Scientist: The target is the co-chaperone DjlA N-terminal domain-containing protein from unclassified Imperialibacter.

Target sequence: MNAINDTMSYAIDRLQQEYQRYRPAKLTLEQFTYLVQMFPSLLVSMSDGVLDKEEWDAVLRAAENLGKNLAASPDEVESLSDVYKTEFRYLIDNSERWRKKFINALNDFLKEDPTAKDLVLESMYLFANATDGISSAEQKLIDELSSRLDLNN

Starting minibinder: MDERLRRRIERLLRTILIVRFLFGAFLEIFEERGNEELREKERKRAEEIVEKLEKELEEAEREERR

This is the structural model for those sequences.
């Protein structure tokens, strides 16, 4: 019954279960799915290795945006924003461990729900543009991820 | 299937909000840095994405009412 994925792919759910063994942050499946959708943009932010101030500002504003829009109540906005900030920092610091797993799970998700493809693609360009222009390293990585995730279909 | 369609509608609504507010946050960054050309380009791109998602939402809502 491969058609029971009414919100998220099976791959996202399995990734969350594995992730939670290392990271006790409690996210709903929906909240975790948006963490996965933002992961390519975190990779783009790191393409030159060290995030500068403008890149960190962009990362933190994205985390605040997710907290504001995905919290179950207004009282939980700040705490969810803090969870996203913490998990973004962790993924930036541990991207080699998680890169293949997150990209594979995201690819499976996008095959089932292609409506998120534009968000994923354009988020990478937003993060790349958060500094002074898009470097050749950033553009190359965006092209590679766009091809891997089939984002231009 | 009412539950599957309802969850697709909820997902579309959520994604529209995230696009609007994520792009909005970055538009503020571009404005603070004085890059009006980039700001306007990305503002128009956000409108295009939201418009596409809103058409999908309207389609899903129409199916729910059948």
């Amino acid at each position: 019954m491969n058609a029971i994925n009414d919100t998220m792919s099976y791959a996202i759910d399995r990734l969350q279960q594995e992730y939670q063994r290392y990271r006790p942050a409690k996210l709903t499946l929906e909240q975790f799915t948006y963490l996965v959708q933002m992961f390519p943009s975190l990779l783009v932010s790191m393409s030159d290795g060290v995030l500068d101030k403008e890149e960190w500002d962009a990362v933190l504003r994205a985390a605040e945006n997710l907290g504001k829009n995905l919290a179950a109540s207004p009282d939980e906005v700040e705490s969810l924003s803090d969870v996203y900030k913490t998990e973004f920092r962790y993924l930036i610091d541990n991207s080699e461990r998680w890169r293949k797993k997150f990209i594979n799970a995201l690819n499976d998700f996008l095959k089932e729900d292609p409506t998120a493809k534009d968000l994923v693609l354009e988020s990478m360009y937003l993060f790349a543009n958060a500094t002074d222009g898009i470097s050749s390293a950033e553009q190359k990585l965006i092209d590679e991820l766009s091809s891997r995730l089939d984002l231009n279909n | 299937m009412d539950e599957r369609l309802r969850r697709r509608i909820e997902r579309l609504l959520r994604t529209i909000l995230i696009v609007r507010f994520l792009f909005g946050a970055f538009l503020e960054i571009f404005e603070e840095r004085g890059n009006e050309e980039l700001r306007e380009k990305e503002r128009k791109r956000a409108e295009e994405i939201v418009e596409k998602l809103e058409k999908e939402l309207e389609e899903a809502e129409r199916e729910e009412r059948r």

All structures and binding outcomes here are computed, not measured.

For the first step, should the binder replacements Arg11Met, Phe23Leu and Leu38Thr go into affinity maturation?

Colleague: No; they are predicted to undermine binding. On the binder's first helix, Met11 touches the target's Phe109 but cannot keep arginine's salt bridge to its Asp113. The smaller Leu23 loses hold of target Glu122 and Leu126, while Thr38, on the second helix, still meets target Asn129. Either loss could matter. The starting design remains the parent, the one we build on.

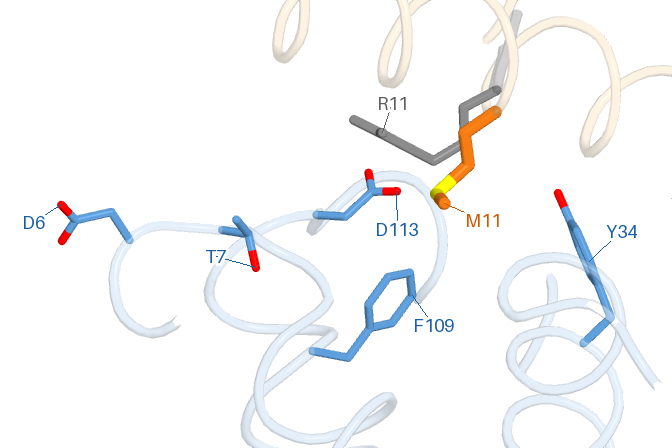
Arg11Met near target Phe109 and Asp113, with the old side chain gray, the new one orange and target residues blue. Each close-up shows one of several predicted models, with close polar atoms joined by dashes; a bond that most other predictions lack is treated as absent in the text.

Scientist: Would Phe26Met, Glu32Asp and Leu53His give the target a stronger partner than the parent?

Colleague: No, a much weaker one, by prediction. Met26, midway along the first helix, reaches the same target residues as phenylalanine, Ala58, Leu126 and Phe127, though a flexible chain may fill that hydrophobic patch less well. The shorter Asp32 loses the salt bridge to target Arg61. On the second helix, His53 gains a hydrogen bond to the backbone of target Thr115, but the parent stays.

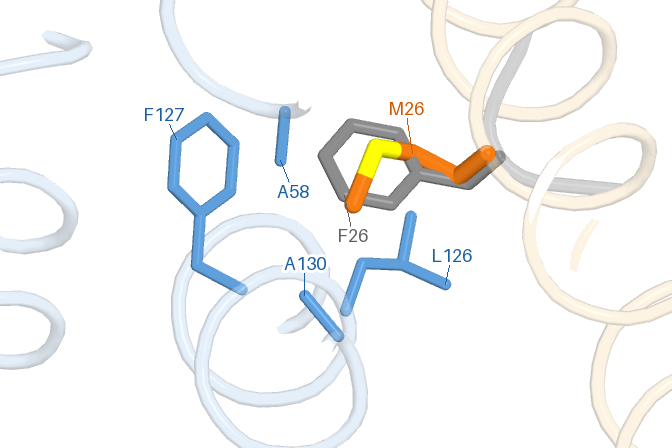
Phe26Met among target Ala58, Leu126 and Phe127.

Scientist: How would you categorise Leu17Ala, Phe26Ile and Glu56Asp?

Colleague: Strongly affinity-reducing in the predictions, so we drop them. Binder positions 17 and 56 only graze the target before and after. Ile26 keeps target Ala58 and Leu126 but misses Phe127. I suspect the aromatic ring matters, although losing Leu17 could also disturb the binder's own packing.

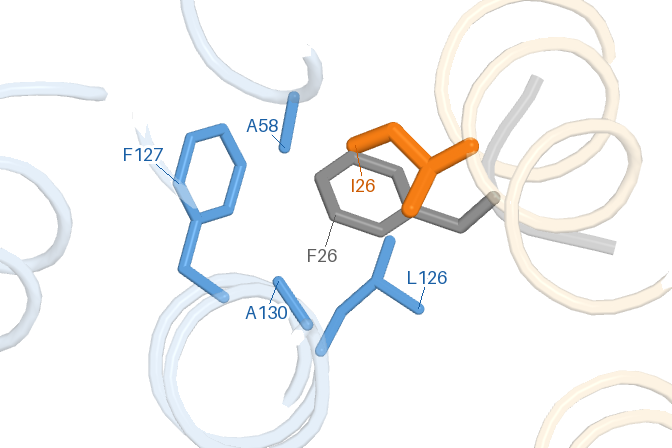
Phe26Ile beside target Ala58, Leu126 and Phe127.

Scientist: Ile18Leu with Leu38Asn: good idea or bad idea for binding?

Colleague: Bad idea; predicted binding drops, and the parent stands. Ile18 nestles among the target's Tyr34, Leu66, Asn69, Leu70 and Leu119. Leucine is the same size but branches differently, and it retains only Tyr34 and Asn69. Asn38 adds a hydrogen bond to target Asn129, which apparently cannot make up for the lost hydrophobic packing.

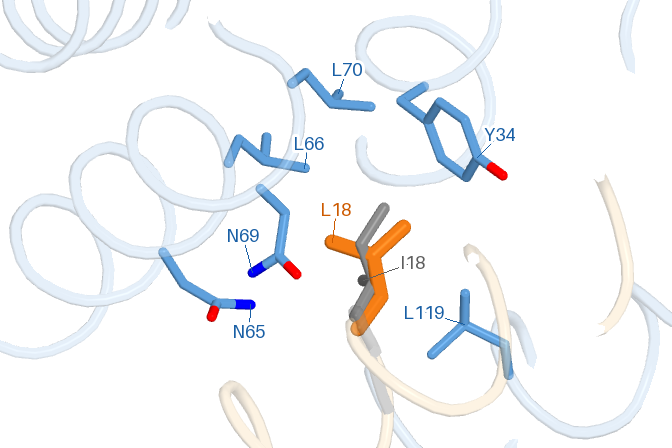
Ile18Leu among target Tyr34, Leu66, Asn69, Leu70 and Leu119.

Scientist: Should I expect Glu10Arg and Arg14Lys to boost binding?

Colleague: Yes, a boost is predicted, and this becomes the parent. Glu10 has no lasting target contact, whereas Arg10 brushes the target's Glu30. One turn along the helix, Lys14 keeps arginine's contact with target Leu70 and its hydrogen bond to the Asn69 backbone, but loses Tyr34 and the Glu30 salt bridge. The contacts don't explain the gain well; swapping a negative charge for a positive one near Glu30 may help.

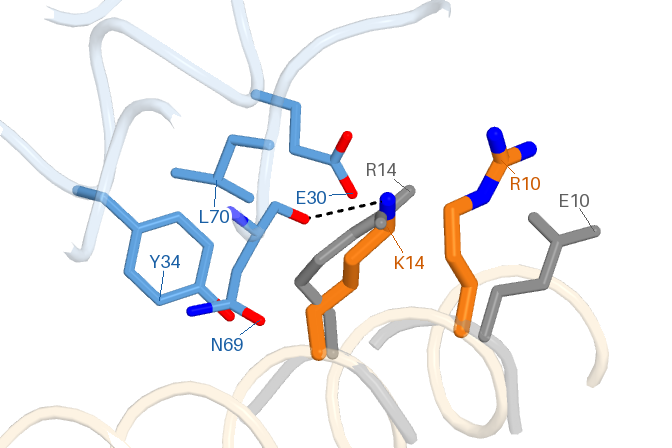
Arg14Lys and Glu10Arg near target Glu30, Tyr34, Asn69 and Leu70.

Scientist: In what direction, if any, would Phe23Leu, Phe30Trp and Ile49Arg move binding?

Colleague: Downward, the predictions say, so none is kept. Trp30 preserves packing on target Leu126 and Asn129 and adds a backbone hydrogen bond to the latter. Arg49, on the second helix, forms salt bridges with target Asp118 and Glu122, which isoleucine only leans against. But Leu23 again loses most of phenylalanine's contact, and exposed salt bridges, competing with water, may offer little compensation.

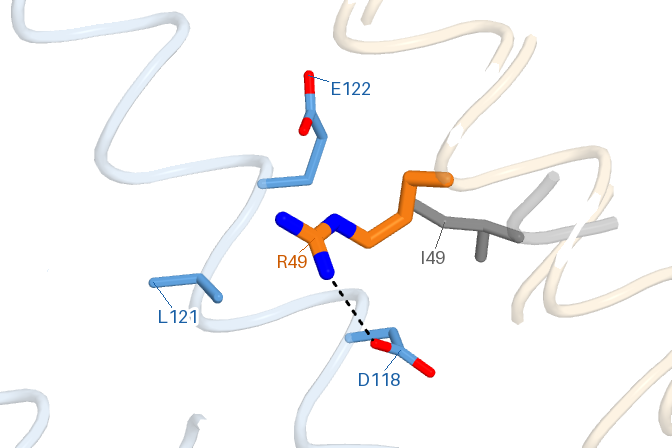
Ile49Arg beside target Asp118, Leu121 and Glu122.

Scientist: Should Phe21Trp and Ala25Met go into the next design?

Colleague: They're optional; predicted binding is about the same, so we keep the parent. Trp21 rests on the target's Asn65 and Asn69, which phenylalanine only skims. Met25 trades alanine's backbone hydrogen bond to target Arg61 for packing against Ala58, Arg61 and Ala62. This face of the first helix seems to accept bulk, without a net reward here.

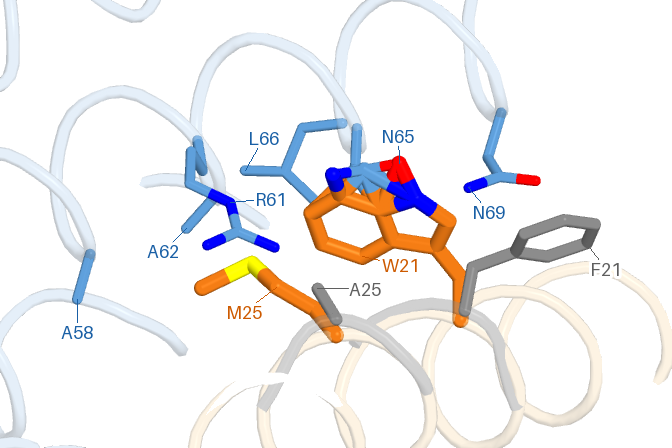
Phe21Trp and Ala25Met along target Ala58, Arg61, Ala62, Asn65 and Asn69.

Scientist: Do Leu17Ser, Glu42Ser and Ile49Tyr make a stronger partner?

Colleague: No, a far weaker one is predicted, and we discard it. Ser17 gains a hydrogen bond to target Asn69. Ser42 removes a like-charge pairing with target Glu122, but also the packing on Leu126. Tyr49 shifts from target Glu122 toward Leu119, while binder Val19 loses touch with Leu119, so the large ring may be crowding the interface.

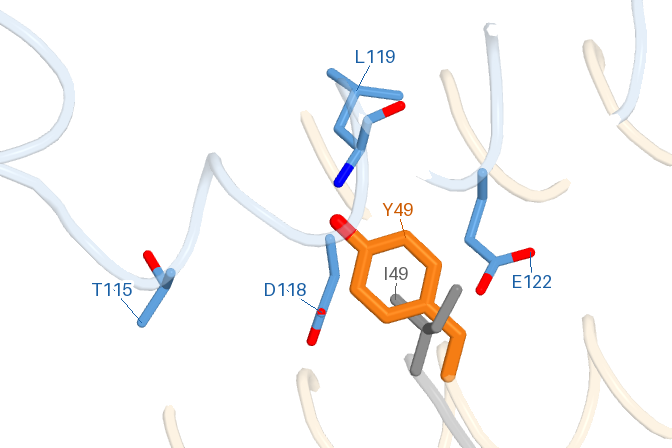
Ile49Tyr near target Asp118, Leu119 and Glu122.

Scientist: What category fits Leu22Ile with Ala25Met?

Colleague: Affinity-reducing, as modelled, so the parent is unchanged. Leu22 spans the target's Ala62 and Leu126; isoleucine, branching closer to the backbone, gives up both and meets Met38 instead. Binder Met25 packs as it does in the neutral step with Trp21, which makes Ile22 the likelier cause.

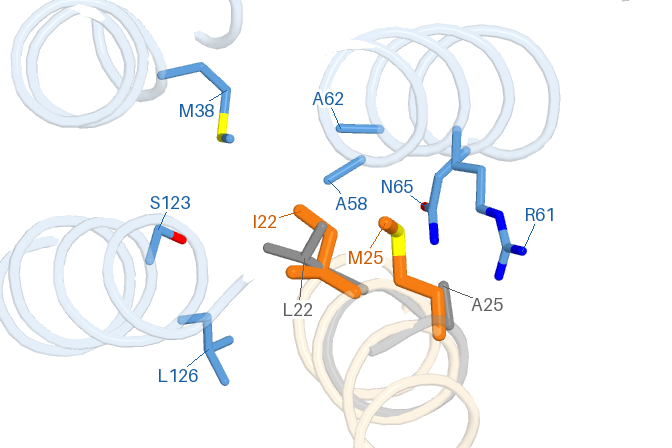
Leu22Ile and Ala25Met near target Met38, Arg61, Ala62 and Leu126.

Scientist: Are Arg4Ala, Val50Met and Glu56Leu a good idea?

Colleague: A bad one; computed binding falls, so we leave them out. Near the binder's N-terminus, Ala4 loses arginine's contact with target Asn5. Position 50 has no lasting target contact either way, and Leu56 meets target Thr115 just as glutamate does. So little changes that the contacts offer no firm explanation.

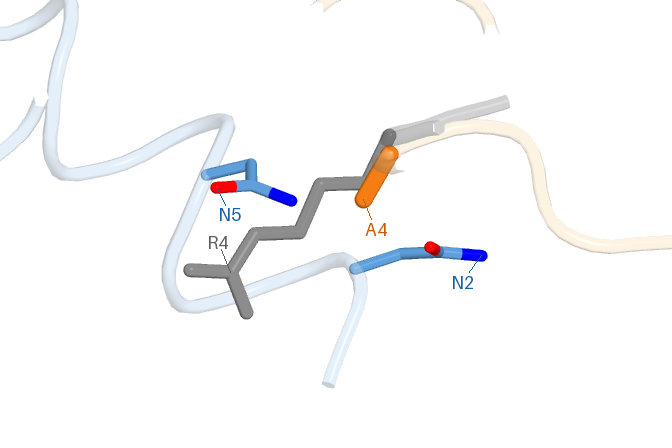
Arg4Ala near target Asn2 and Asn5.

Scientist: Can I expect a boost from Leu38Met and Leu53Val?

Colleague: No, expect a steep decline; the parent stays. Met38 still lies against target Asn129, but the shorter Val53 no longer reaches target Thr115. Binder Phe30 also loses target Leu126, and binder Lys14 loses target Leu70. These second-helix leucines may help position the first helix.

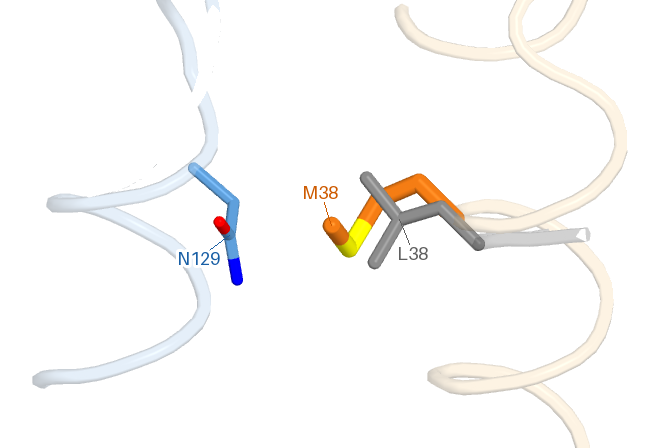
Leu38Met beside target Asn129.

Scientist: Which way would Thr15Asn, Ile29Met and Asn35Lys move binding?

Colleague: Upward, by prediction, making this the new parent. Asn15 keeps threonine's hydrogen bond to target Tyr34 and its packing on Leu119, and adds a hydrogen bond to Tyr34 involving the backbone. The longer Met29 reaches target Ala130 as well as Arg61. In the loop between the binder's helices, Asn35 has no steady partner, but Lys35 hydrogen-bonds to the backbone of target Thr131 and forms a salt bridge with Asp132. Any of these could contribute.

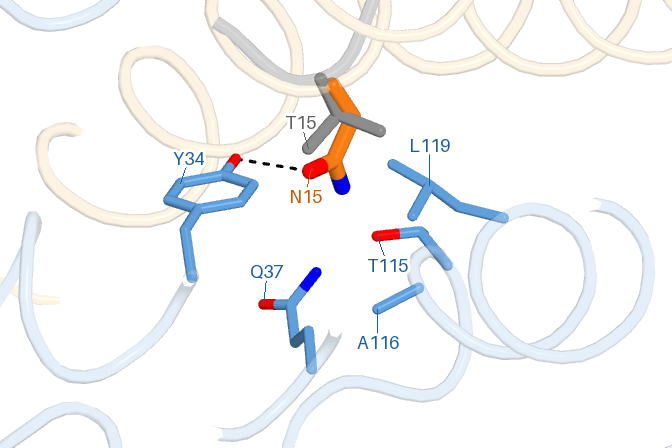
Thr15Asn near target Tyr34 and Leu119.

Scientist: Should Leu12Ile, Leu13Gln and Ala25Met go into affinity maturation?

Colleague: Yes; they are predicted to improve binding, and the parent now carries them. Ile12 keeps leucine's contact with target Thr115. Position 13 stays clear of the target, where polar glutamine may suit the solvent better. Met25 settles on target Arg61 and Ala62, whereas alanine only brushes Arg61 and Asn65. Its earlier appearances bring no net gain, however, so I can't credit it alone.

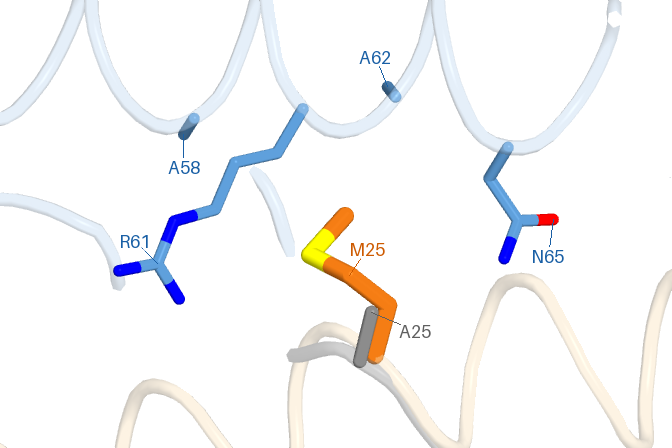
Ala25Met beside target Arg61, Ala62 and Asn65.

Scientist: Would the target get a stronger partner from Lys14Ile, Arg33Lys and Ile49Arg?

Colleague: No, a much weaker one in the predictions, so we keep the parent. Ile14 retains target Tyr34 and trades Glu30 for Leu70, removing a positive charge from an acidic neighbourhood. Near the first helix's end, Arg33 hydrogen-bonds to the backbones of target Glu54 and Ala130 and pairs with Asp57. Lysine, lacking that forked tip, manages only a salt bridge with Glu54. Arg49 again pairs with target Glu122, with no net benefit.

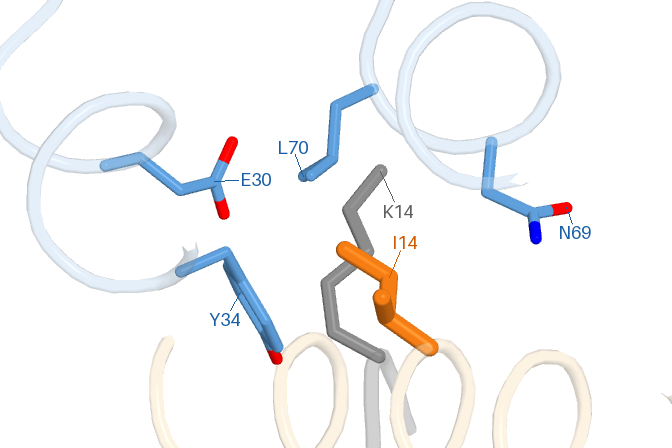
Lys14Ile among target Glu30, Tyr34 and Leu70.

Scientist: How do you classify Ile12Ala, Met25Lys and Leu38Thr?

Colleague: As strongly affinity-reducing, according to the modelling, and none carries forward. Ala12 falls short of target Thr115. Lys25 exchanges packing on target Arg61 and Ala62 for a backbone hydrogen bond to Arg61 and a salt bridge with Glu64. Thr38 still touches target Asn129. All of them shed hydrophobic surface, which plausibly outweighs the polar gains.

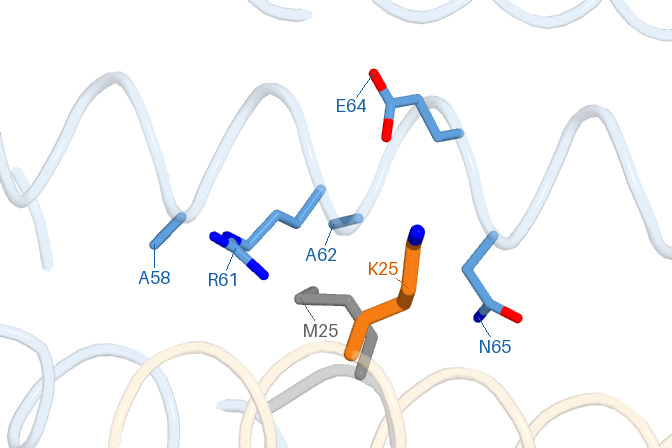
Met25Lys near target Arg61, Ala62 and Glu64.

Scientist: Arg11Phe, Phe26Val and Leu53Tyr: good idea or bad?

Colleague: Bad; predicted binding drops sharply, and the parent holds. Phe11 spreads onto target Tyr34, Gln37 and Ala116 but forfeits the Asp113 salt bridge. The small Val26 keeps target Leu126 and loses Phe127. Tyr53 hydrogen-bonds to the backbones of target Thr115 and Leu119, while binder Ile12 loses Thr115, suggesting the bulky newcomers displace existing packing.

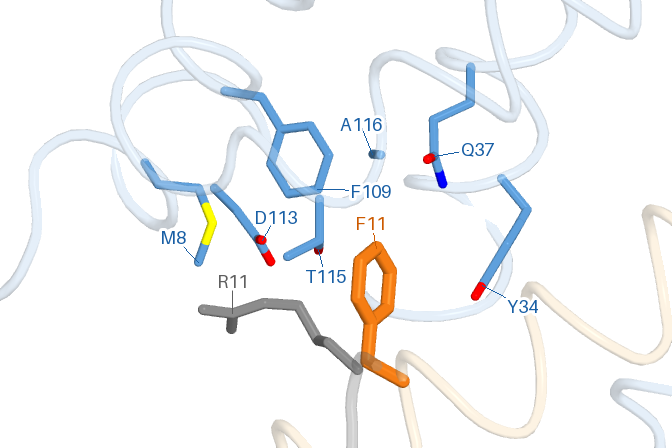
Arg11Phe near target Tyr34, Gln37, Phe109, Asp113 and Ala116.

Scientist: Which design comes out best overall?

Colleague: The current parent, carrying Glu10Arg, Leu12Ile, Leu13Gln, Arg14Lys, Thr15Asn, Ala25Met, Ile29Met and Asn35Lys. It is predicted to bind far better than the start, with a confidently modelled interface.

Final sequence: MDERLRRRIRRIQKNILIVRFLFGMFLEMFEERGKEELREKERKRAEEIVEKLEKELEEAEREERR

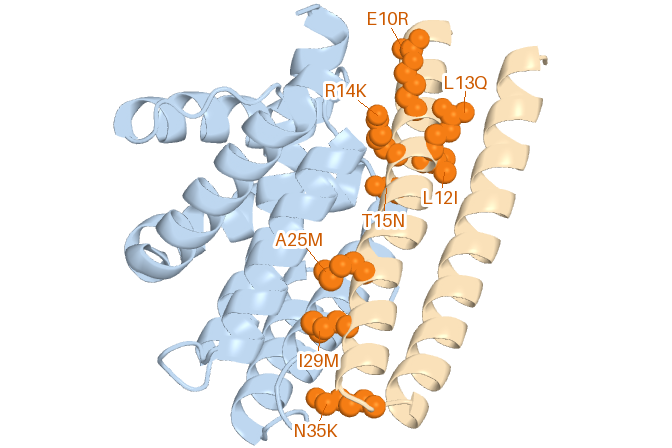
The final complex, with the target pale blue, the binder pale orange and side chains that differ from the start as orange spheres.

Scientist: So what does this target want from a binder?

Colleague: The predictions favor a closely fitted hydrophobic face on the first helix. Ile18 sits among target Tyr34, Leu70 and Leu119, and Leu22 against Met38 and Ala62. Phe23, Phe26 and Phe30 gather around target Leu126, with methionines at 25 and 29 extending that face. On the second helix, they favor Leu38, Ile49 and Leu53.

Around that core, they favor Asn15 hydrogen-bonding to target Tyr34, and positive side chains near acidic sites: Arg10 and Lys14 toward target Glu30, Arg11 at Asp113, Arg33 at Asp57, and Lys35 by the loop holding Asp132.

They argue against losing the rings at binder positions 23 and 26, changing the branching at 18 or 22, or trading snug packing for extra polar contacts. Every variant altering position 26 or 53 is predicted to bind far worse. Since replacements always come in groups here, each single-position preference remains an inference.